Q: A phenylalanine sits on a strand of the target, a bacterial DUF4242 domain-containing protein, facing an 82-residue minibinder. What happens around it as the binder changes?

Target sequence: MFVAVEHTIQDPEAFWAKAGEIVPNLPAHVKLHQCFPNKNGTRGICIWEGESVRAIQSYLDGQVGHVSSNEYFEVENKDSIALPSGITSSARSGRTSDDTTGRRAPGASAPPA

Starting binder: SPPRRPRVLTPADLVQRIVDFAEEGADPEAYAAPSESMPEHPPRTLFGRLDRIFLEAAARGPDGPEALRRRLRELLREVEAQ

Modelled complex:
């Protein structure tokens, strides 16, 4: 299930630092697909994937809810939506024997300047 | 009563929200792509098209935010027309 999250970020420095810590180490059932921040990093829309809206909400509120206010929306996942398919951050090709060798969940957070 | 149910976004709803964020001053240089930073050519998915739009806007430097808004509004019209 895909979940759109609208962030209103009270502490941009802390929020983005936390995001940079958690995204490379997401739980196996949680994925970040895209993040569209605004200019000063105080607002943004991110597209997540998880078991449910509640699962994503519980995870994100637990991680960044102290520095942001977030709204959660289910994204309709039809064939016509055609979200980035065949690419997941957690298991790119089912490589279980070499999970950490230079492979990370890259670019899933706002890049630092 | 239970918490209010989150709204379900159609493709057009999602693009509209991204357009609204672009109007508020989205920063294409801060855009975070999927784990694969290699956009398909031509992009066939909605998010592939968004990825391409943001990456191309980032490459335009100071003109990027205006190009982003223009391209996103064009995408919205296409999605609404389908």
């Amino acid at each position: 299930m895909f979940v759109a999250v609208e962030h209103t970020i009270q502490d941009p420095e802390a929020f983005w630092a936390k995001a940079g810590e958690i995204v490379p180490n997401l739980p196996a059932h949680v994925k970040l697909h895209q993040c569209f921040p605004n200019k000063n990093g105080t607002r943004g829309i991110c597209i997540w994937e998880g078991e449910s809206v509640r699962a994503i909400q519980s995870y994100l509120d637990g991680q960044v809810g102290h520095v942001s206010s977030n709204e959660y929306f289910e994204v309709e996942n039809k064939d016509s939506i055609a979200l980035p398919s065949g690419i997941t951050s957690s298991a790119r090709s089912g490589r279980t024997s070499d999970d950490t060798t230079g492979r990370r969940a890259p670019g899933a957070s706002a890049p630092p300047a | 009563s239970p918490p209010r149910r989150p709204r379900v976004l159609t493709p057009a709803d999602l693009v509209q929200r991204i357009v609204d964020f672009a109007e508020e001053g989205a920063d294409p240089e801060a855009y975070a792509a999927p784990s694969e930073s290699m956009p398909e050519h031509p992009p066939r998915t909605l998010f592939g098209r968004l990825d391409r739009i943001f990456l191309e806007a980032a490459a335009r430097g100071p003109d990027g935010p205006e190009a982003l808004r223009r391209r996103l509004r064009e995408l919205l019209r296409e999605v609404e027309a389908q």

A: That residue is target F36. At the start, binder I18 on helix 1, Y31 on helix 2, and L50 and F54 on helix 3 gather around it, while binder R7 and L9 make backbone hydrogen bonds along the target's E74 to E76 stretch. All structures and binding outcomes here come from computation, not measurement. Each trial is compared with the baseline, the best design up to that point.

Q: Does binder L50->Q favour or disfavour binding?

A: It strongly disfavours predicted binding. L50 rests against target F36, and the glutamine variant has no reliable pose. A polar amide probably suits this greasy spot poorly, whether for binding or for the binder's own fold. The starting design remains the baseline.

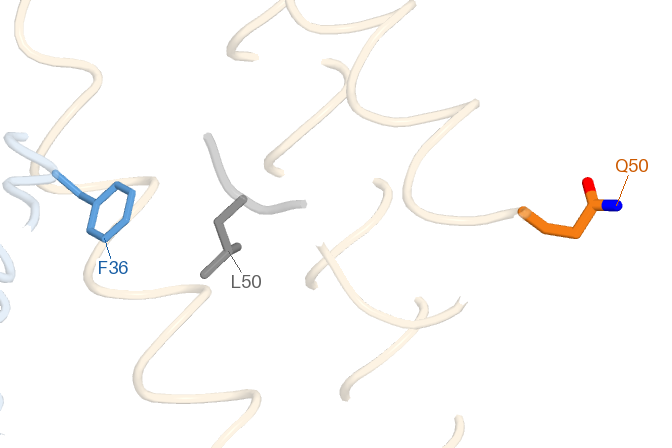
Binder L50->Q near target F36, overlaid on the earlier pose, with the old side chain gray, the new one orange and target residues blue. In every panel, a dashed line is a polar contact in that particular model; the discussion ignores those that don't recur across predictions.

Q: Would A32->V with D51->S be a gain or a loss?

A: Neither, by prediction, so the baseline stands. In helix 2, A32 only grazes the target's tail, whereas V32 makes a backbone hydrogen bond to target C35. In helix 3, D51 and S51 both just brush target Q34. The pose shifts, and binder L46 loses its backbone bond to target A82, so the differences may cancel.

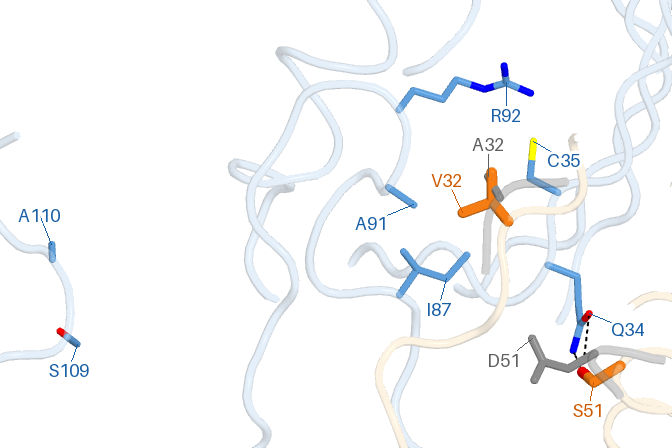
Binder A32->V and D51->S, with target residues including Q34, C35 and A110.

Q: Is the variant with F21->R and A26->D a poorer binder?

A: Yes, it is predicted to be far poorer, and is dropped. F21 in helix 1 lies across target R43, G44 and I45, while loop residue A26 skims target P37 to K39. The variant has no dependable pose. Replacing a flat ring with a positive charge beside target R43 is a plausible cause, but A26->D may contribute.

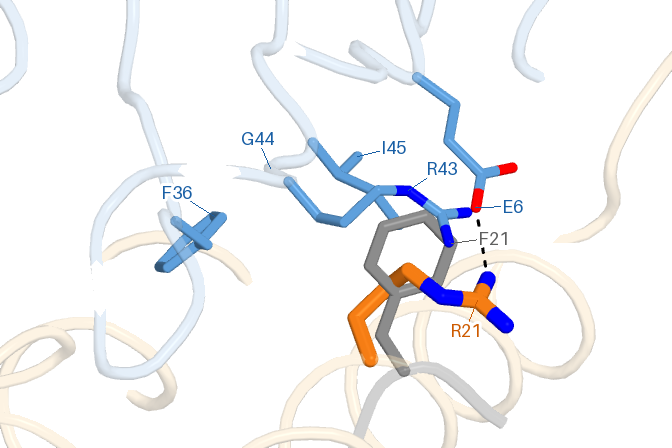
Binder F21->R with target E6, F36, R43, G44 and I45.

Q: Suppose I claim that I18->L makes a better binder. Do you agree?

A: I agree: it is predicted to bind better and becomes the baseline. I18 contacts target F36, and L18 reaches both F36 and I45. Leucine branches farther from the backbone, which probably fits this hydrophobic patch better and also suits a helix. Elsewhere, binder D27 picks up target N38, and binder P34 meets target L32.

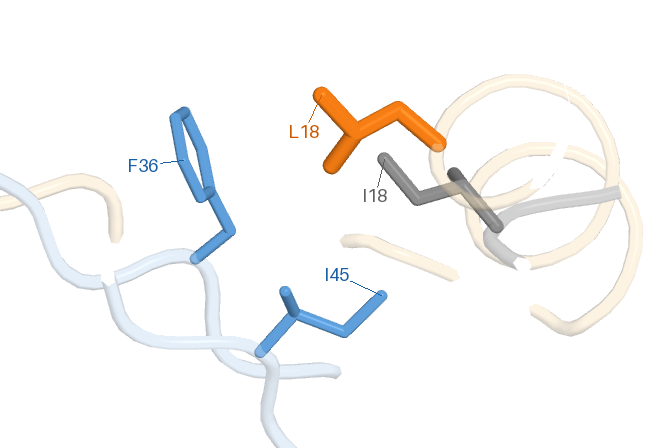
Binder I18->L with target F36 and I45.

Q: Do L9->M and F54->W together help or hinder?

A: They favour predicted binding, and both carry forward. M9 keeps the leucine's contact with target F73 and its backbone bonds to E74 and E76. W54, like F54, lies against target F36, and its larger ring may cover more of it. As the pose adjusts, binder R5 gains a salt bridge to target E71, and binder Y31 lets go of target Q34. Neither change can be credited alone.

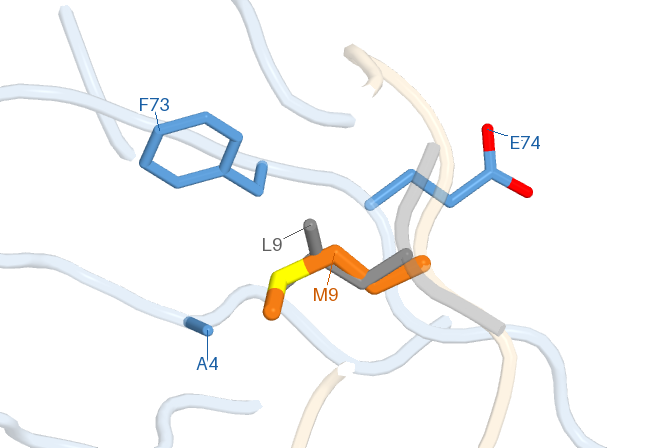
Binder L9->M with target A4, F73 and E74.

Q: Is T45->S a gain or a loss?

A: A predicted loss, so threonine stays. In the loop before helix 3, T45 hardly meets target I81 and A82, while S45 settles against target P84. Despite that new contact, the pose moves and binder R5 loses its salt bridge to target E71. Threonine's extra methyl may help hold the loop's shape.

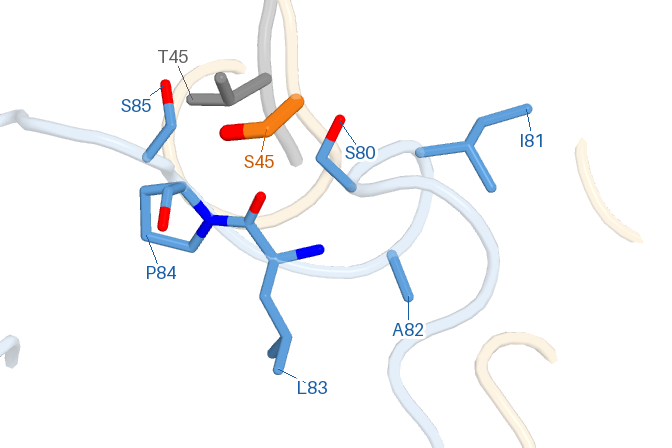
Binder T45->S beside target S80 to S85.

Q: Does Q82->E give a poorer binder?

A: No, the prediction is about equal, and the baseline holds. The binder's last residue makes no lasting target contact as either glutamine or glutamate, so the added charge probably has little to act on. Binder H41 gains contact with target Q34, without evident benefit.

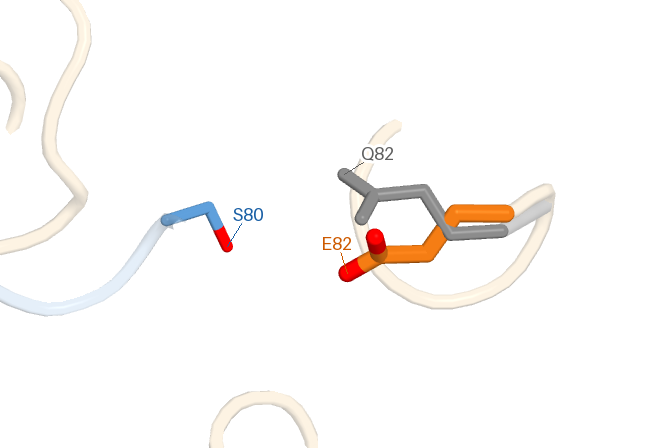
Binder Q82->E near target S80, with the old binder overlaid on the new pose.

Q: My claim is that R17->S with F47->Y binds better. Agree or disagree?

A: Disagree; the pair is predicted to bind far worse and is discarded. R17 in helix 1 forms a salt bridge with target E6 and leans on target I45, both of which the short serine scarcely reaches. F47 in helix 3 nestles among target F2, H33, Q34 and I47. Tyrosine keeps these except H33, but brings a hydroxyl into a partly hydrophobic pocket. Either the lost bridge or the hydroxyl could be costly.

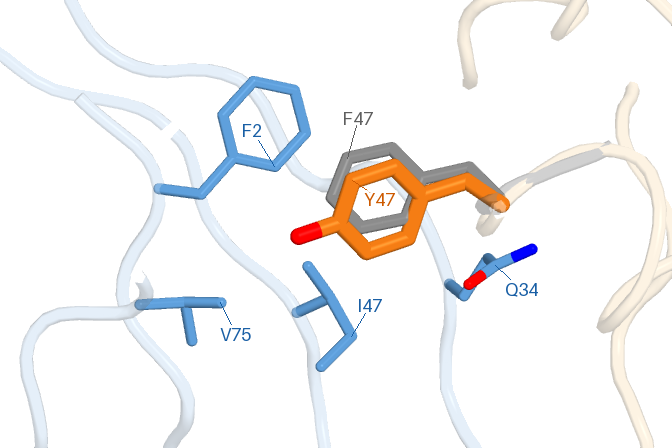
Binder F47->Y with target F2, Q34, I47 and V75, the old binder overlaid on the new pose.

Q: What do M9->L and P34->S do to binding?

A: They favour it in the prediction, and this variant becomes the baseline. The restored leucine contacts target V75 as well as F73, keeping the backbone bond to E74 but not to E76. Binder position 34, in helix 2, has no stable target contact before or after, though removing proline may relax the helix. The shifted pose also takes binder R17 away from the like charge of target R43. The two changes share the credit.

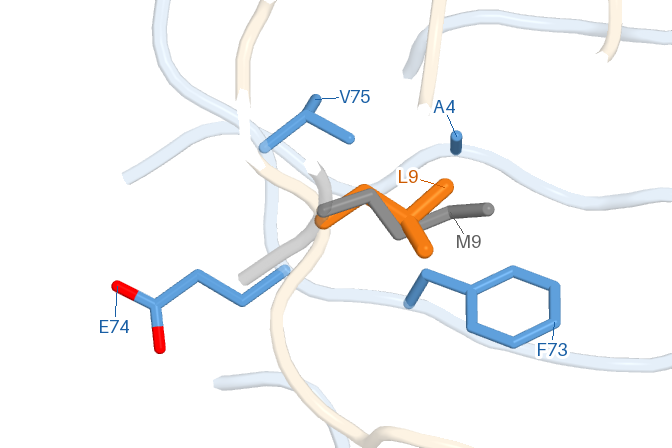
Binder M9->L with target A4, F73, E74 and V75.

Q: Would P39->N with R44->S be a gain or a loss?

A: The prediction is a loss, so neither is kept. Both lie in the binder's long loop. P39 presses on target H33, which asparagine only skims. R44 makes backbone bonds to target S80 and I81, and these vanish with serine. Since serine has the same backbone groups, the loop has probably moved, through either change or both.

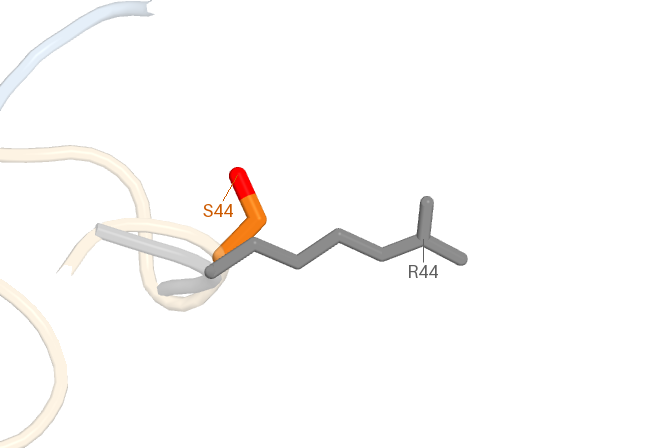
Binder R44->S, with the old binder overlaid on the new pose and no target residue close enough to draw.

Q: Is the F47->M variant poorer than the baseline?

A: No, it is an equivalent binder by prediction, and phenylalanine stays. Both residues contact target F2 and I47 and make a backbone hydrogen bond to target Q34. Methionine trades target E76 and N77 for packing with H33, Q34, I81 and A82. This pocket seems to accept a flexible hydrophobic chain as readily as a ring.

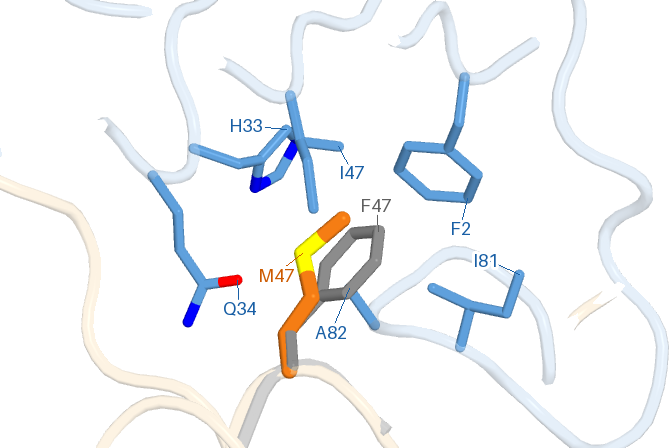
Binder F47->M with target F2, H33, Q34, I47, I81 and A82, the old binder overlaid on the new pose.

Q: Say I claim that M38->I binds better. Do you agree?

A: No; it is predicted to bind worse and is set aside. From the long loop, M38 stretches along target L32, H33 and Q34, whereas isoleucine holds no persistent contact. Binder A30 also loses target P37. Both side chains are hydrophobic, so methionine's reach and flexibility are probably what count.

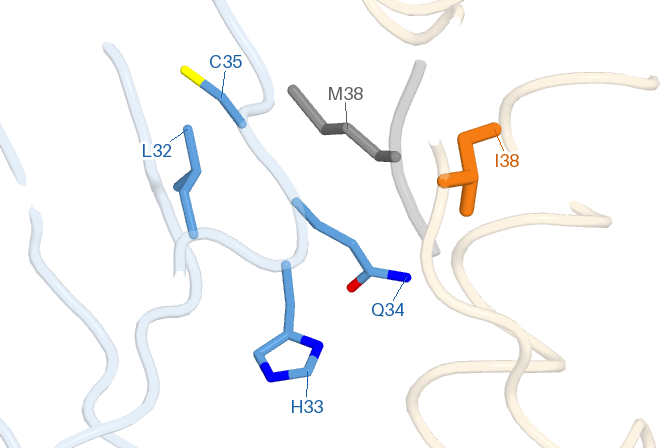
Binder M38->I with target L32, H33, Q34 and C35.

Q: Does R17->Q with A30->R favour or disfavour binding?

A: It does neither in the model, leaving the baseline in place. Q17 replaces the salt bridge to target E6 with a hydrogen bond, and contacts target I45 instead of F73. In helix 2, R30 keeps alanine's contact with target P37 and adds a hydrogen bond to the backbone of target K39. The salt bridge therefore looks replaceable, although R30 may be compensating.

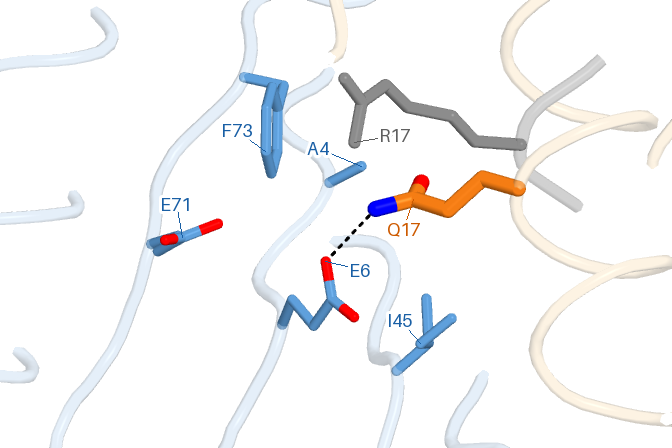
Binder R17->Q with target A4, E6, I45, E71 and F73.

Q: And R7->K: gain or loss?

A: Neither is predicted, so arginine remains. Both residues make the backbone bond to target E74. Lysine adds a salt bridge to target E71 and contact with F73, while binder T45 loses target N77. An exposed salt bridge may be worth little because water competes for both charges.

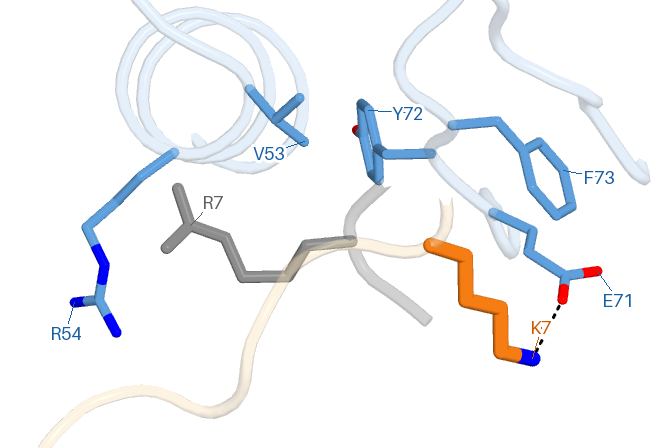
Binder R7->K with target V53, R54, E71, Y72 and F73.

Q: Do R5->M and D51->L make a poorer binder?

A: Yes, a far poorer one by prediction, and both are dropped. Binder position 5 has no regular target contact either way, and position 51 only brushes target Q34 as aspartate or leucine. The pose shifts, with binder L9 losing target V75 and binder P11 moving from target E76 and K78 to I81. These contacts do not explain so large a fall.

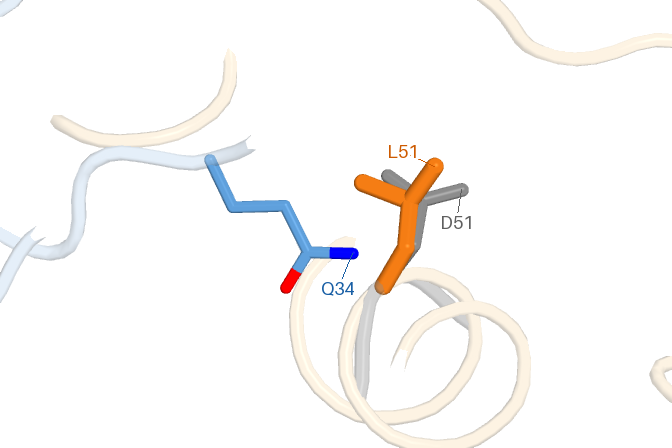
Binder D51->L near target Q34, with the old binder overlaid on the new pose.

Q: I claim L50->I is the better binder. Agree or disagree?

A: Disagree; the prediction is about equal, and leucine stays. In this baseline L50 only grazes target Q34 and F36. Isoleucine sits more firmly on F36, but binder L18 loses its contact there. Given the earlier glutamine result, hydrophobic character seems to matter more here than exact shape.

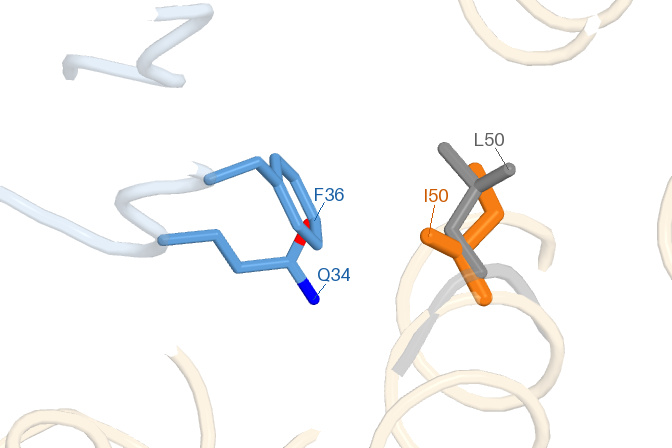
Binder L50->I with target Q34 and F36.

Q: Does P39->K with H41->S favour or disfavour binding?

A: It disfavours predicted binding and is not kept. Binder P39 and H41 both rest on target H33, and H41 hydrogen-bonds to target H33 and N77. Neither replacement maintains a target contact, and binder M38 slips off target L32. The loop seems to lose its grip, though the changes cannot be separated.

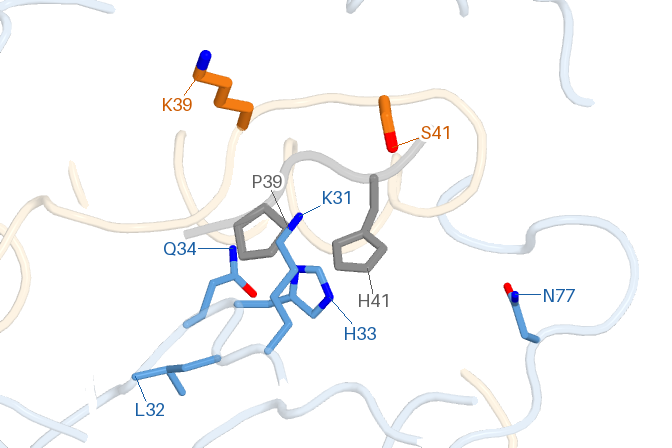
Binder H41->S and P39->K with target K31, L32, H33, Q34 and N77.

Q: Which design is best overall?

A: The one carrying I18->L, P34->S and F54->W, with position 9 back at leucine. It is predicted to bind far better than the start, with a confidently modelled interface.

Final binder: SPPRRPRVLTPADLVQRLVDFAEEGADPEAYAASSESMPEHPPRTLFGRLDRIWLEAAARGPDGPEALRRRLRELLREVEAQ

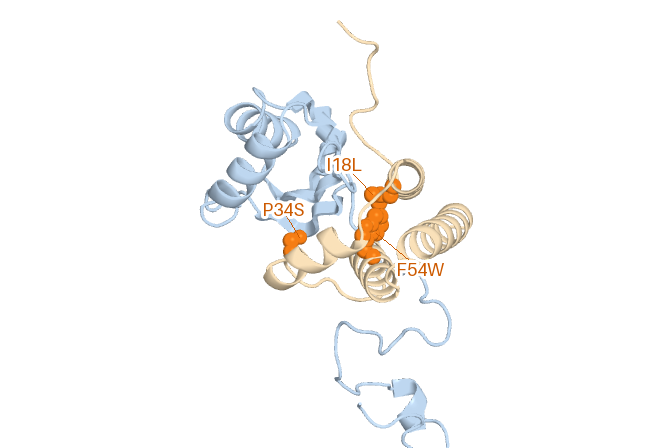
The final complex, with the target pale blue, the binder pale orange and side chains that differ from the start as orange spheres.

Q: What does this target want from a binder?

A: The predictions favour hydrophobic cover for target F36 and I45: leucine at binder position 18, aromatic rings at 21, 31 and 54, and leucine or isoleucine nearby at 50. Binder position 47 suits phenylalanine or methionine against target F2 and I47.

Around that core, they favour backbone bonds from binder positions 7 and 9 to target E74, with binder L9 and L14 against target V75. Arginine or perhaps glutamine at binder position 17 can pair with target E6, while binder E24 meets target R43. The long loop does best with M38, P39 and H41 around target H33, followed by R44 and T45.

The clearest changes to avoid are glutamine at binder position 50, isoleucine at 38 and serine at 45. Arginine at 21, serine at 17, tyrosine at 47, leucine at 51 and replacements for P39 are also suspect, but each fares badly only alongside another change.